The target is the plasmid maintenance system killer protein from Bacilli, or possibly one domain of it.

Target sequence: MKIYSTTKLLKILRSKELMNKRFGSKRGTLIQRRITEFKAADTLEDIKHLPPQRLHKLTGNRANEFAVNVNENYRIVFYALDVNDEITVNKHKAVSVYIKEVVDYHEA

Starting nanobody, numbered sequentially along the chain: QVQLQESGGGLVQAGGSLRLSCATSTHISSLKLVAWFRQAPGKEREFVAVLLTNLNITDYANSVKNRFTISRDNAKNTVYLQMNSLKPEDTAVYYCAASYRYNYYTDGNNFENWGQGTQVTVSS

Computed backbone of the complex, before any changes:
Amino acid sequence: MKIYSTTKLLKILRSKELMNKRFGSKRGTLIQRRITEFKAADTLEDIKHLPPQRLHKLTGNRANEFAVNVNENYRIVFYALDVNDEITVNKHKAVSVYIKEVVDYHEA
Amino acid sequence: QVQLQESGGGLVQAGGSLRLSCATSTHISSLKLVAWFRQAPGKEREFVAVLLTNLNITDYANSVKNRFTISRDNAKNTVYLQMNSLKPEDTAVYYCAASYRYNYYTDGNNFENWGQGTQVTVSS
């Protein structure tokens, strides 16, 4: 899948040095693993709802957003996008992601 | 192909404010990105601000953050750039750009739809 984000976050996600500086070496390695899994997937349906990824749709005012776990404390929150760059909640139709944030569960 | 027309440029004193407008020939929701770029004489064109129309996300160059605000009026098919606390280094031609697809929006080469530009001059 193709990965989009804001300029700042995208620069961090593309650089091992910036990833380690922002998140630490251990957490940065896990984030990079999730990014690699997204790149390798054809659709969001290829991302597991089971550990370690625990793909899930958010609820309430965030009902158009998905998350995957990085570890016990951190997650990647994103929009799933179809072939027309439109937001979808259908994992089967999701062919790209817009990464909104990488956050501690206690900061969300 | 969307047509873009900028307006609202002019001469303003340092510390002053201007609001630029970018009128679009289509509904703003048909566009994924609407961005502002600027070019000062003898310098390269640089990114200023972007609106991700369907995600309601904005992003700014560090040099304008907290001074400039991008916004829209869907009924008028218009995107605005409110420029506050203007400095002489903000003097440039300001361009509106748009894309139907997400891209790396700080690179102006990723945009195929451009306005003609509007001159902003900030005097000291």

All structures and binding effects here are computed rather than measured, so they may be mistaken.

## D59N

With D59N in CDR2, the nanobody is predicted to bind much more weakly. D59 hydrogen bonds to the backbone of target T7, whereas the mutant cannot be placed reliably on the target. Asparagine is similar in size but neutral, which suggests that the charged carboxylate matters as an acceptor. The starting design remains the parent sequence.

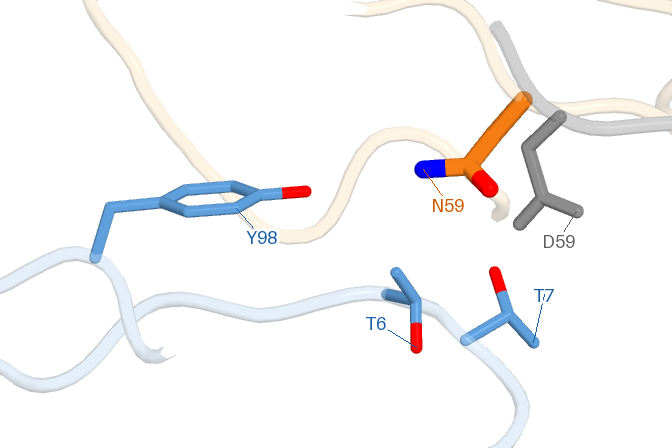
D59N is shown near target T6, T7 and Y98, with the old side chain in gray, the new one in orange and target residues in blue. Only one of the repeated predictions is pictured each time, with dashes for its possible hydrogen bonds; the text goes by what most predictions agree on, which may be fewer bonds.

## T106S

The CDR3 mutation T106S is predicted to tighten binding. T106 rests against target T7, while serine, one methyl group smaller, only grazes it. The neighboring binder residue Y105 gains packing against target T6, so the smaller side chain may let the loop settle more closely. This design becomes the parent sequence.

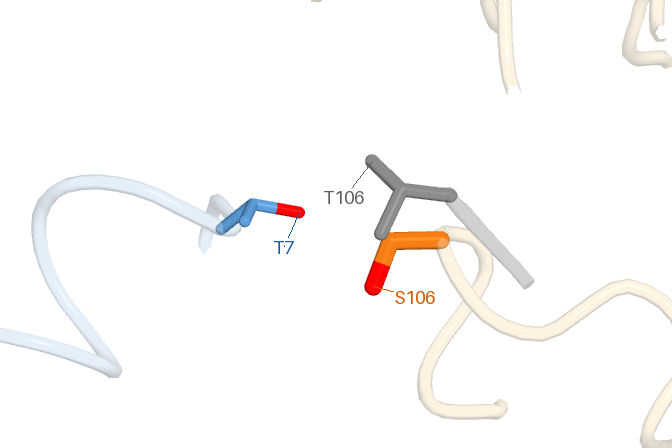
T106S is shown beside target T7.

## Y104L

Predicted binding weakens with Y104L in CDR3. In the parent sequence, Y104 lies against target Y4, L10 and R14 and hydrogen bonds to R14 and the I3 backbone. Leucine, shorter and without a hydroxyl, just brushes target T7 and L10. The bond from binder D59 to the target T7 backbone also disappears. Hydrophobicity alone seems insufficient here, and Y104 stays.

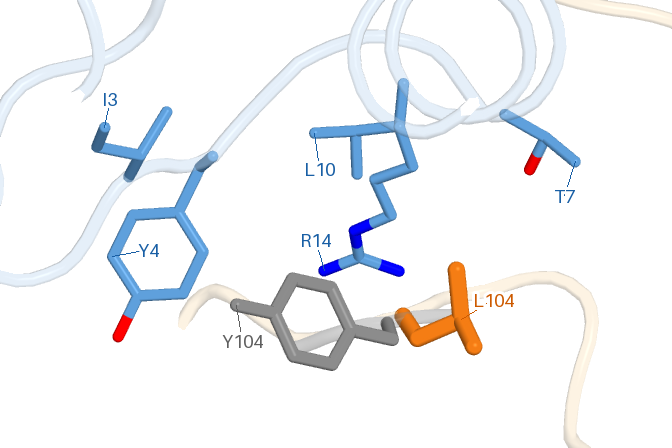
Y104L is shown with target I3, Y4, T7, L10 and R14.

## Y104S

Y104S is also predicted to bind more weakly than the parent sequence. Serine makes no lasting contact with the target, and binder D59 again loses its bond to target T7. A hydroxyl is evidently of little use without the ring that carries it out to the target and supplies a packing surface. The mutation is dropped.

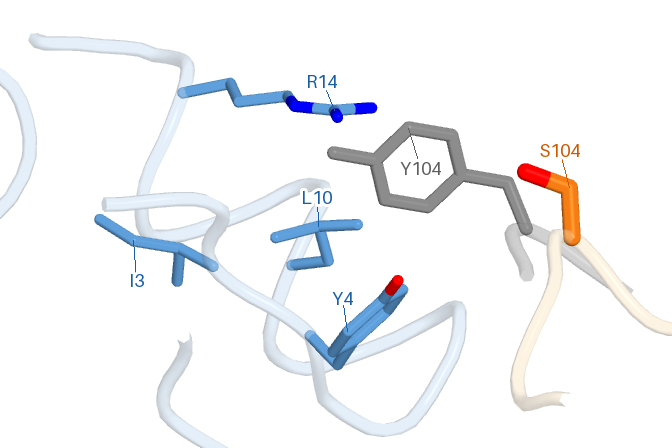
Y104S is shown with target I3, Y4, L10 and R14.

## L55H

A design carrying L55H in CDR2 is predicted to bind far more weakly. L55 nestles among target Y79, I87 and Y98, a largely hydrophobic patch. With histidine, no dependable binding arrangement emerges. Its flat, polar ring probably fits the patch poorly compared with leucine's branched hydrocarbon, so L55 is kept.

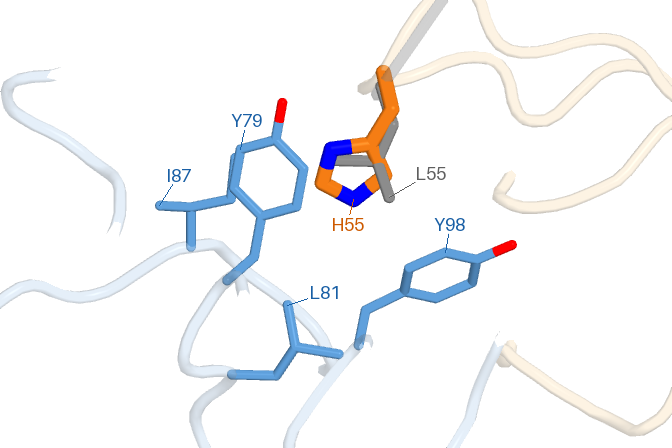
L55H, with the variant laid onto the earlier design's pose, is shown among target Y79, L81, I87 and Y98.

## L55G

L55G brings a large drop in predicted binding. Glycine removes the side chain that meets target Y79, I87 and Y98, and the placement of the nanobody is again uncertain. Avoiding a polar side chain is apparently not enough: the patch seems to need filling. The parent sequence is unchanged.

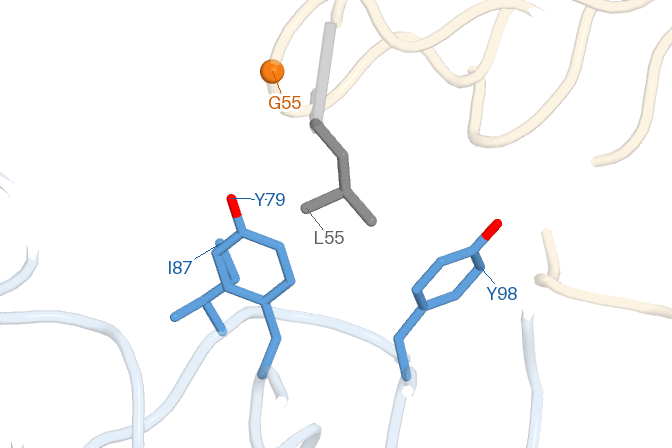
L55G, with the variant laid onto the earlier design's pose, is shown with target Y79, I87 and Y98.

## Y104D

With Y104D, the nanobody is predicted to bind more weakly. Aspartate could in principle pair with target R14, but it makes only a glancing contact with target T7, and the tyrosine's packing and hydrogen bonds are gone. All three replacements point to a need for the reach and aromatic surface of Y104, which is retained.

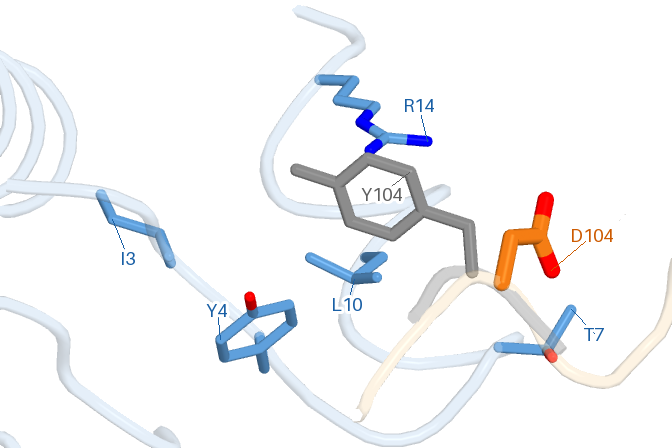
Y104D is shown with target I3, Y4, T7, L10 and R14.

## R101Y

The CDR3 mutation R101Y is predicted to weaken binding greatly. R101 lies against target D85, forms a salt bridge with it and hydrogen bonds to the target V83 backbone. The tyrosine design has no well-defined position on the target. A neutral ring probably cannot replace a flexible, positive side chain beside this acidic loop, and R101 stays.

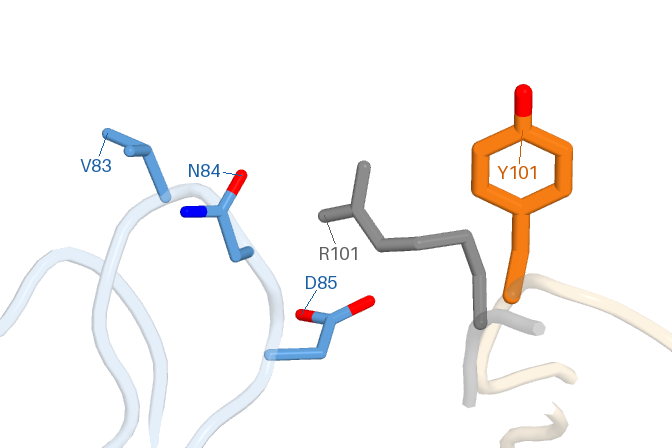
R101Y is shown beside target V83, N84 and D85.

## L52P

L52P, in CDR2, is predicted to bind more tightly. L52 contacts target Y98, whereas proline has no persistent contact of its own. Elsewhere, binder framework residue F47 gains packing against target T7, binder I57 meets target Y79, and binder N54 hydrogen bonds to the target D85 backbone.

There are losses too. Binder Y104 gives up its bond to target R14, and binder Y105 loses its packing against target T6 and its bond to the T7 backbone. Proline restricts the backbone, so the benefit may come from a CDR2 shape that seats the surrounding residues better. The mutation joins T106S in the parent sequence.

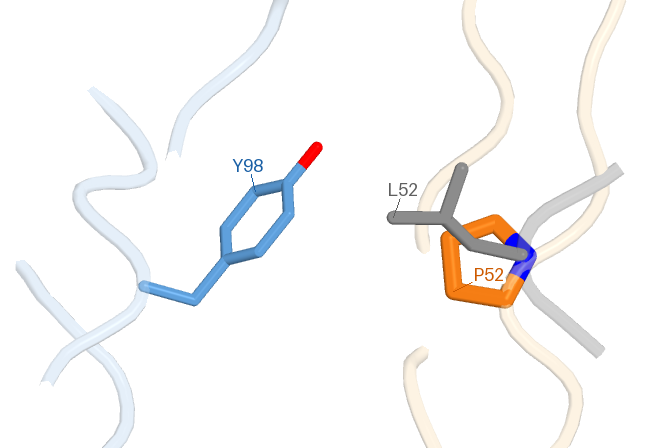
L52P is shown near target Y98.

## Y102I

Predicted binding becomes tighter with Y102I in CDR3. Both side chains sit against target Y4, L81 and D85, and both residues hydrogen bond to D85 through their backbone. These unchanged contacts do not explain the gain, though they suggest that the ring is dispensable.

Further away, binder N56 gains a backbone hydrogen bond to target Y79 and binder Y105 gains packing against target Y98, while binder I57 loses contact with target Y79. The compact isoleucine may permit a small adjustment of the whole interface. It is carried into the parent sequence.

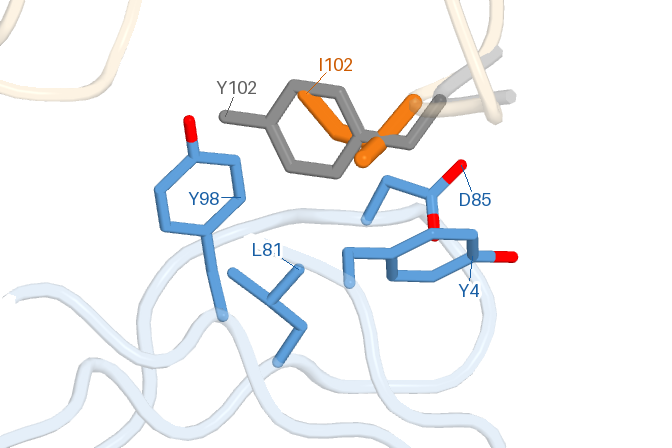
Y102I is shown with target Y4, L81, D85 and Y98.

## Y105W

The Y105W design, altered in CDR3, is predicted to bind more weakly. Y105 now lies against target T7 and Y98 and hydrogen bonds to Y98 and the S5 backbone. Tryptophan keeps only the packing with Y98, and binder F47 loses contact with target T7. The larger ring, lacking a hydroxyl, seems unable to bridge the same partners, so Y105 remains.

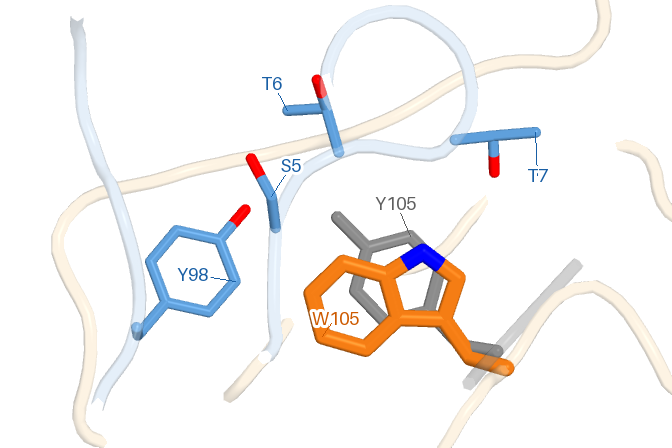
Y105W is shown with target S5, T6, T7 and Y98.

## N103H

N103H, also in CDR3, leaves predicted binding essentially unchanged. Asparagine and histidine both merely skim target Y4, which suggests that this side chain contributes little to the interface. The parent sequence keeps N103.

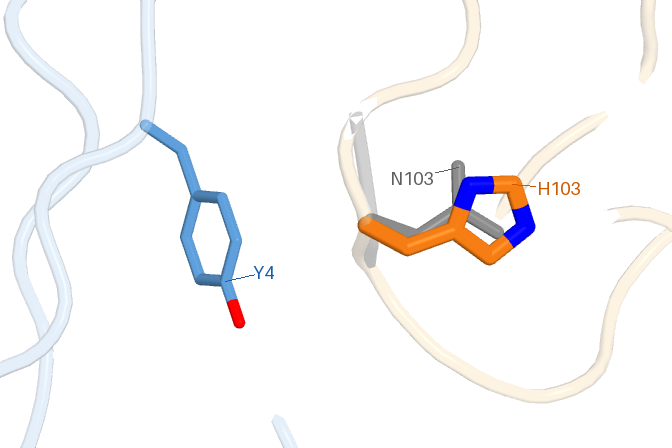
N103H is shown beside target Y4.

## I102L

With I102L, the nanobody is predicted to bind about as tightly as before. Leucine keeps the packing with target Y4 and D85 and the backbone bond to D85, but loses target L81. Binder N54 gains a hydrogen bond to target E86 and binder Y104 reaches target K2, while binder Y105 loses its packing with target Y98. These exchanges appear to balance out, and I102 stays.

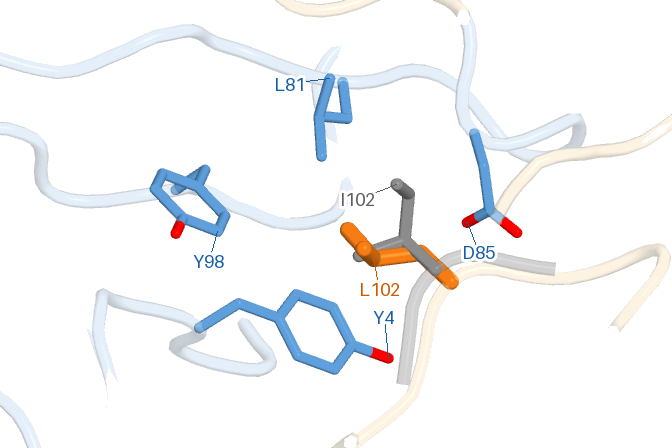
I102L is shown with target Y4, L81, D85 and Y98.

## R101D

R101D is predicted to bind far more weakly. It removes the salt bridge to target D85 and leaves the complex without a reliable predicted arrangement. A negative side chain would likely repel D85, but neutral tyrosine also fared badly, so losing the arginine may be explanation enough. The mutation is discarded.

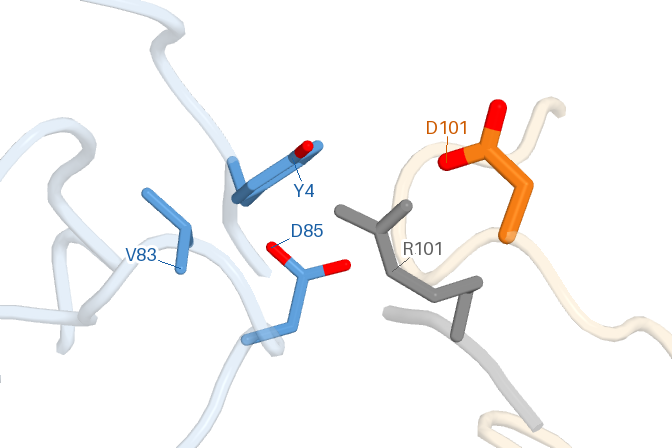
R101D is shown with target Y4, V83 and D85.

## Y105G

Much weaker binding is predicted for Y105G. Glycine retains none of the tyrosine's contacts with target S5, T7 and Y98, and binder F47 loses target T7. New packing of binder I57 against target Y79 and binder D59 against target T7 does not compensate, and binder K65 comes close to the likewise positive target K8. The loss exceeds that with tryptophan, suggesting that the ring matters as well as the hydroxyl. Y105 is kept.

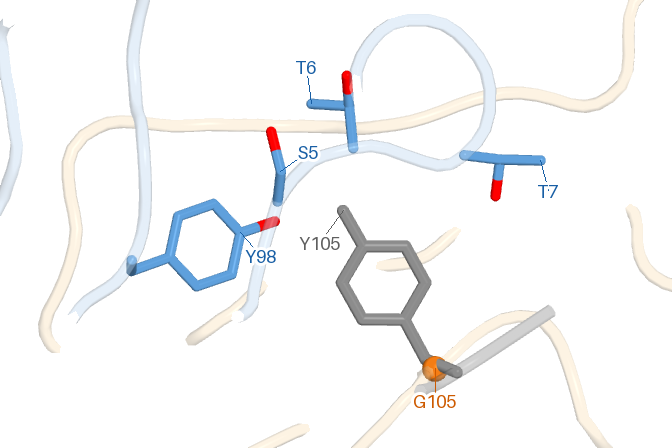
Y105G is shown with target S5, T6, T7 and Y98.

## L55A

The L55A design is predicted to bind much more weakly. The nanobody adopts a different pose, in which alanine only grazes target K39 and A40, in place of leucine's contacts with target Y79, I87 and Y98. A methyl group is probably too small to anchor CDR2 on that patch, and L55 is retained.

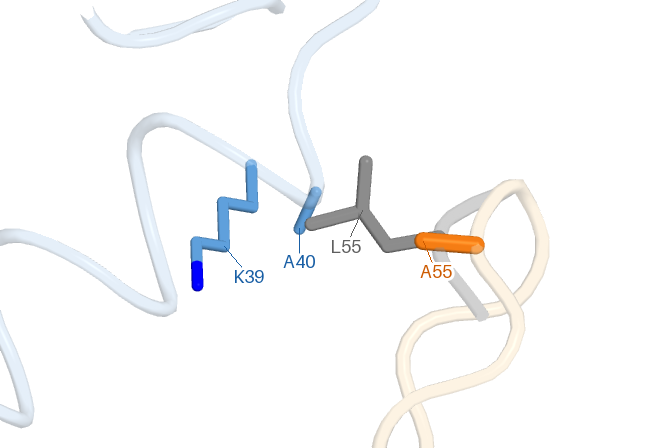
L55A, with the old binder laid onto the new pose, is shown near target K39 and A40.

## The resulting design

The best design combines T106S, L52P and Y102I. It is predicted to bind much more tightly than the starting nanobody, with a confidently modelled interface.

Final sequence: QVQLQESGGGLVQAGGSLRLSCATSTHISSLKLVAWFRQAPGKEREFVAVLPTNLNITDYANSVKNRFTISRDNAKNTVYLQMNSLKPEDTAVYYCAASYRINYYSDGNNFENWGQGTQVTVSS

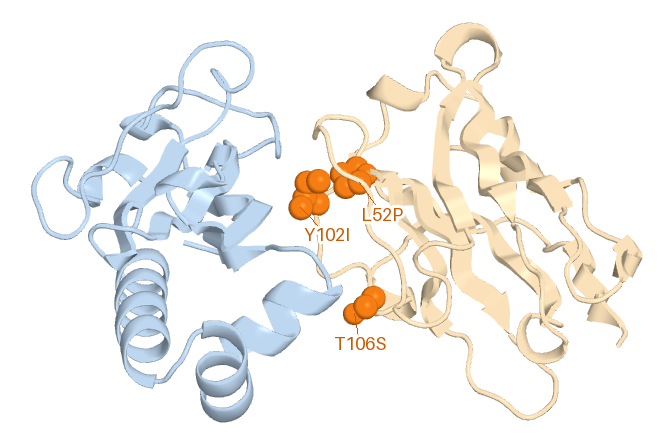
The whole final complex is shown with the target in pale blue, the binder in pale orange and the side chains that differ from the start as orange spheres.

## What the target wants

The predictions favor a binder that fills the hydrophobic patch at target Y79, I87 and Y98 with leucine at position 55 and meets the acidic target loop with positive charge. Binder R101 pairs with target D85, and binder K32 pairs with target E86, although K32 was never varied.

Near the target's N-terminus, the predictions favor side chains that both pack and hydrogen bond. Binder D59 engages target T6 and T7, binder Y104 covers target Y4 and L10 while bonding to the I3 backbone, and binder Y105 bridges target S5, T7 and Y98.

Around these anchors there is more freedom. Binder position 102 suits isoleucine or leucine against target Y4 and D85, and position 103 accepts asparagine or histidine. Proline at 52 and serine at 106 are favored despite making less direct contact, probably through their effect on loop fit.

The predictions argue most strongly against small or polar residues at binder position 55, losing the positive charge at 101, neutralizing D59 and removing the ring at 105. They also disfavor tryptophan at 105 and shorter, nonaromatic side chains at 104.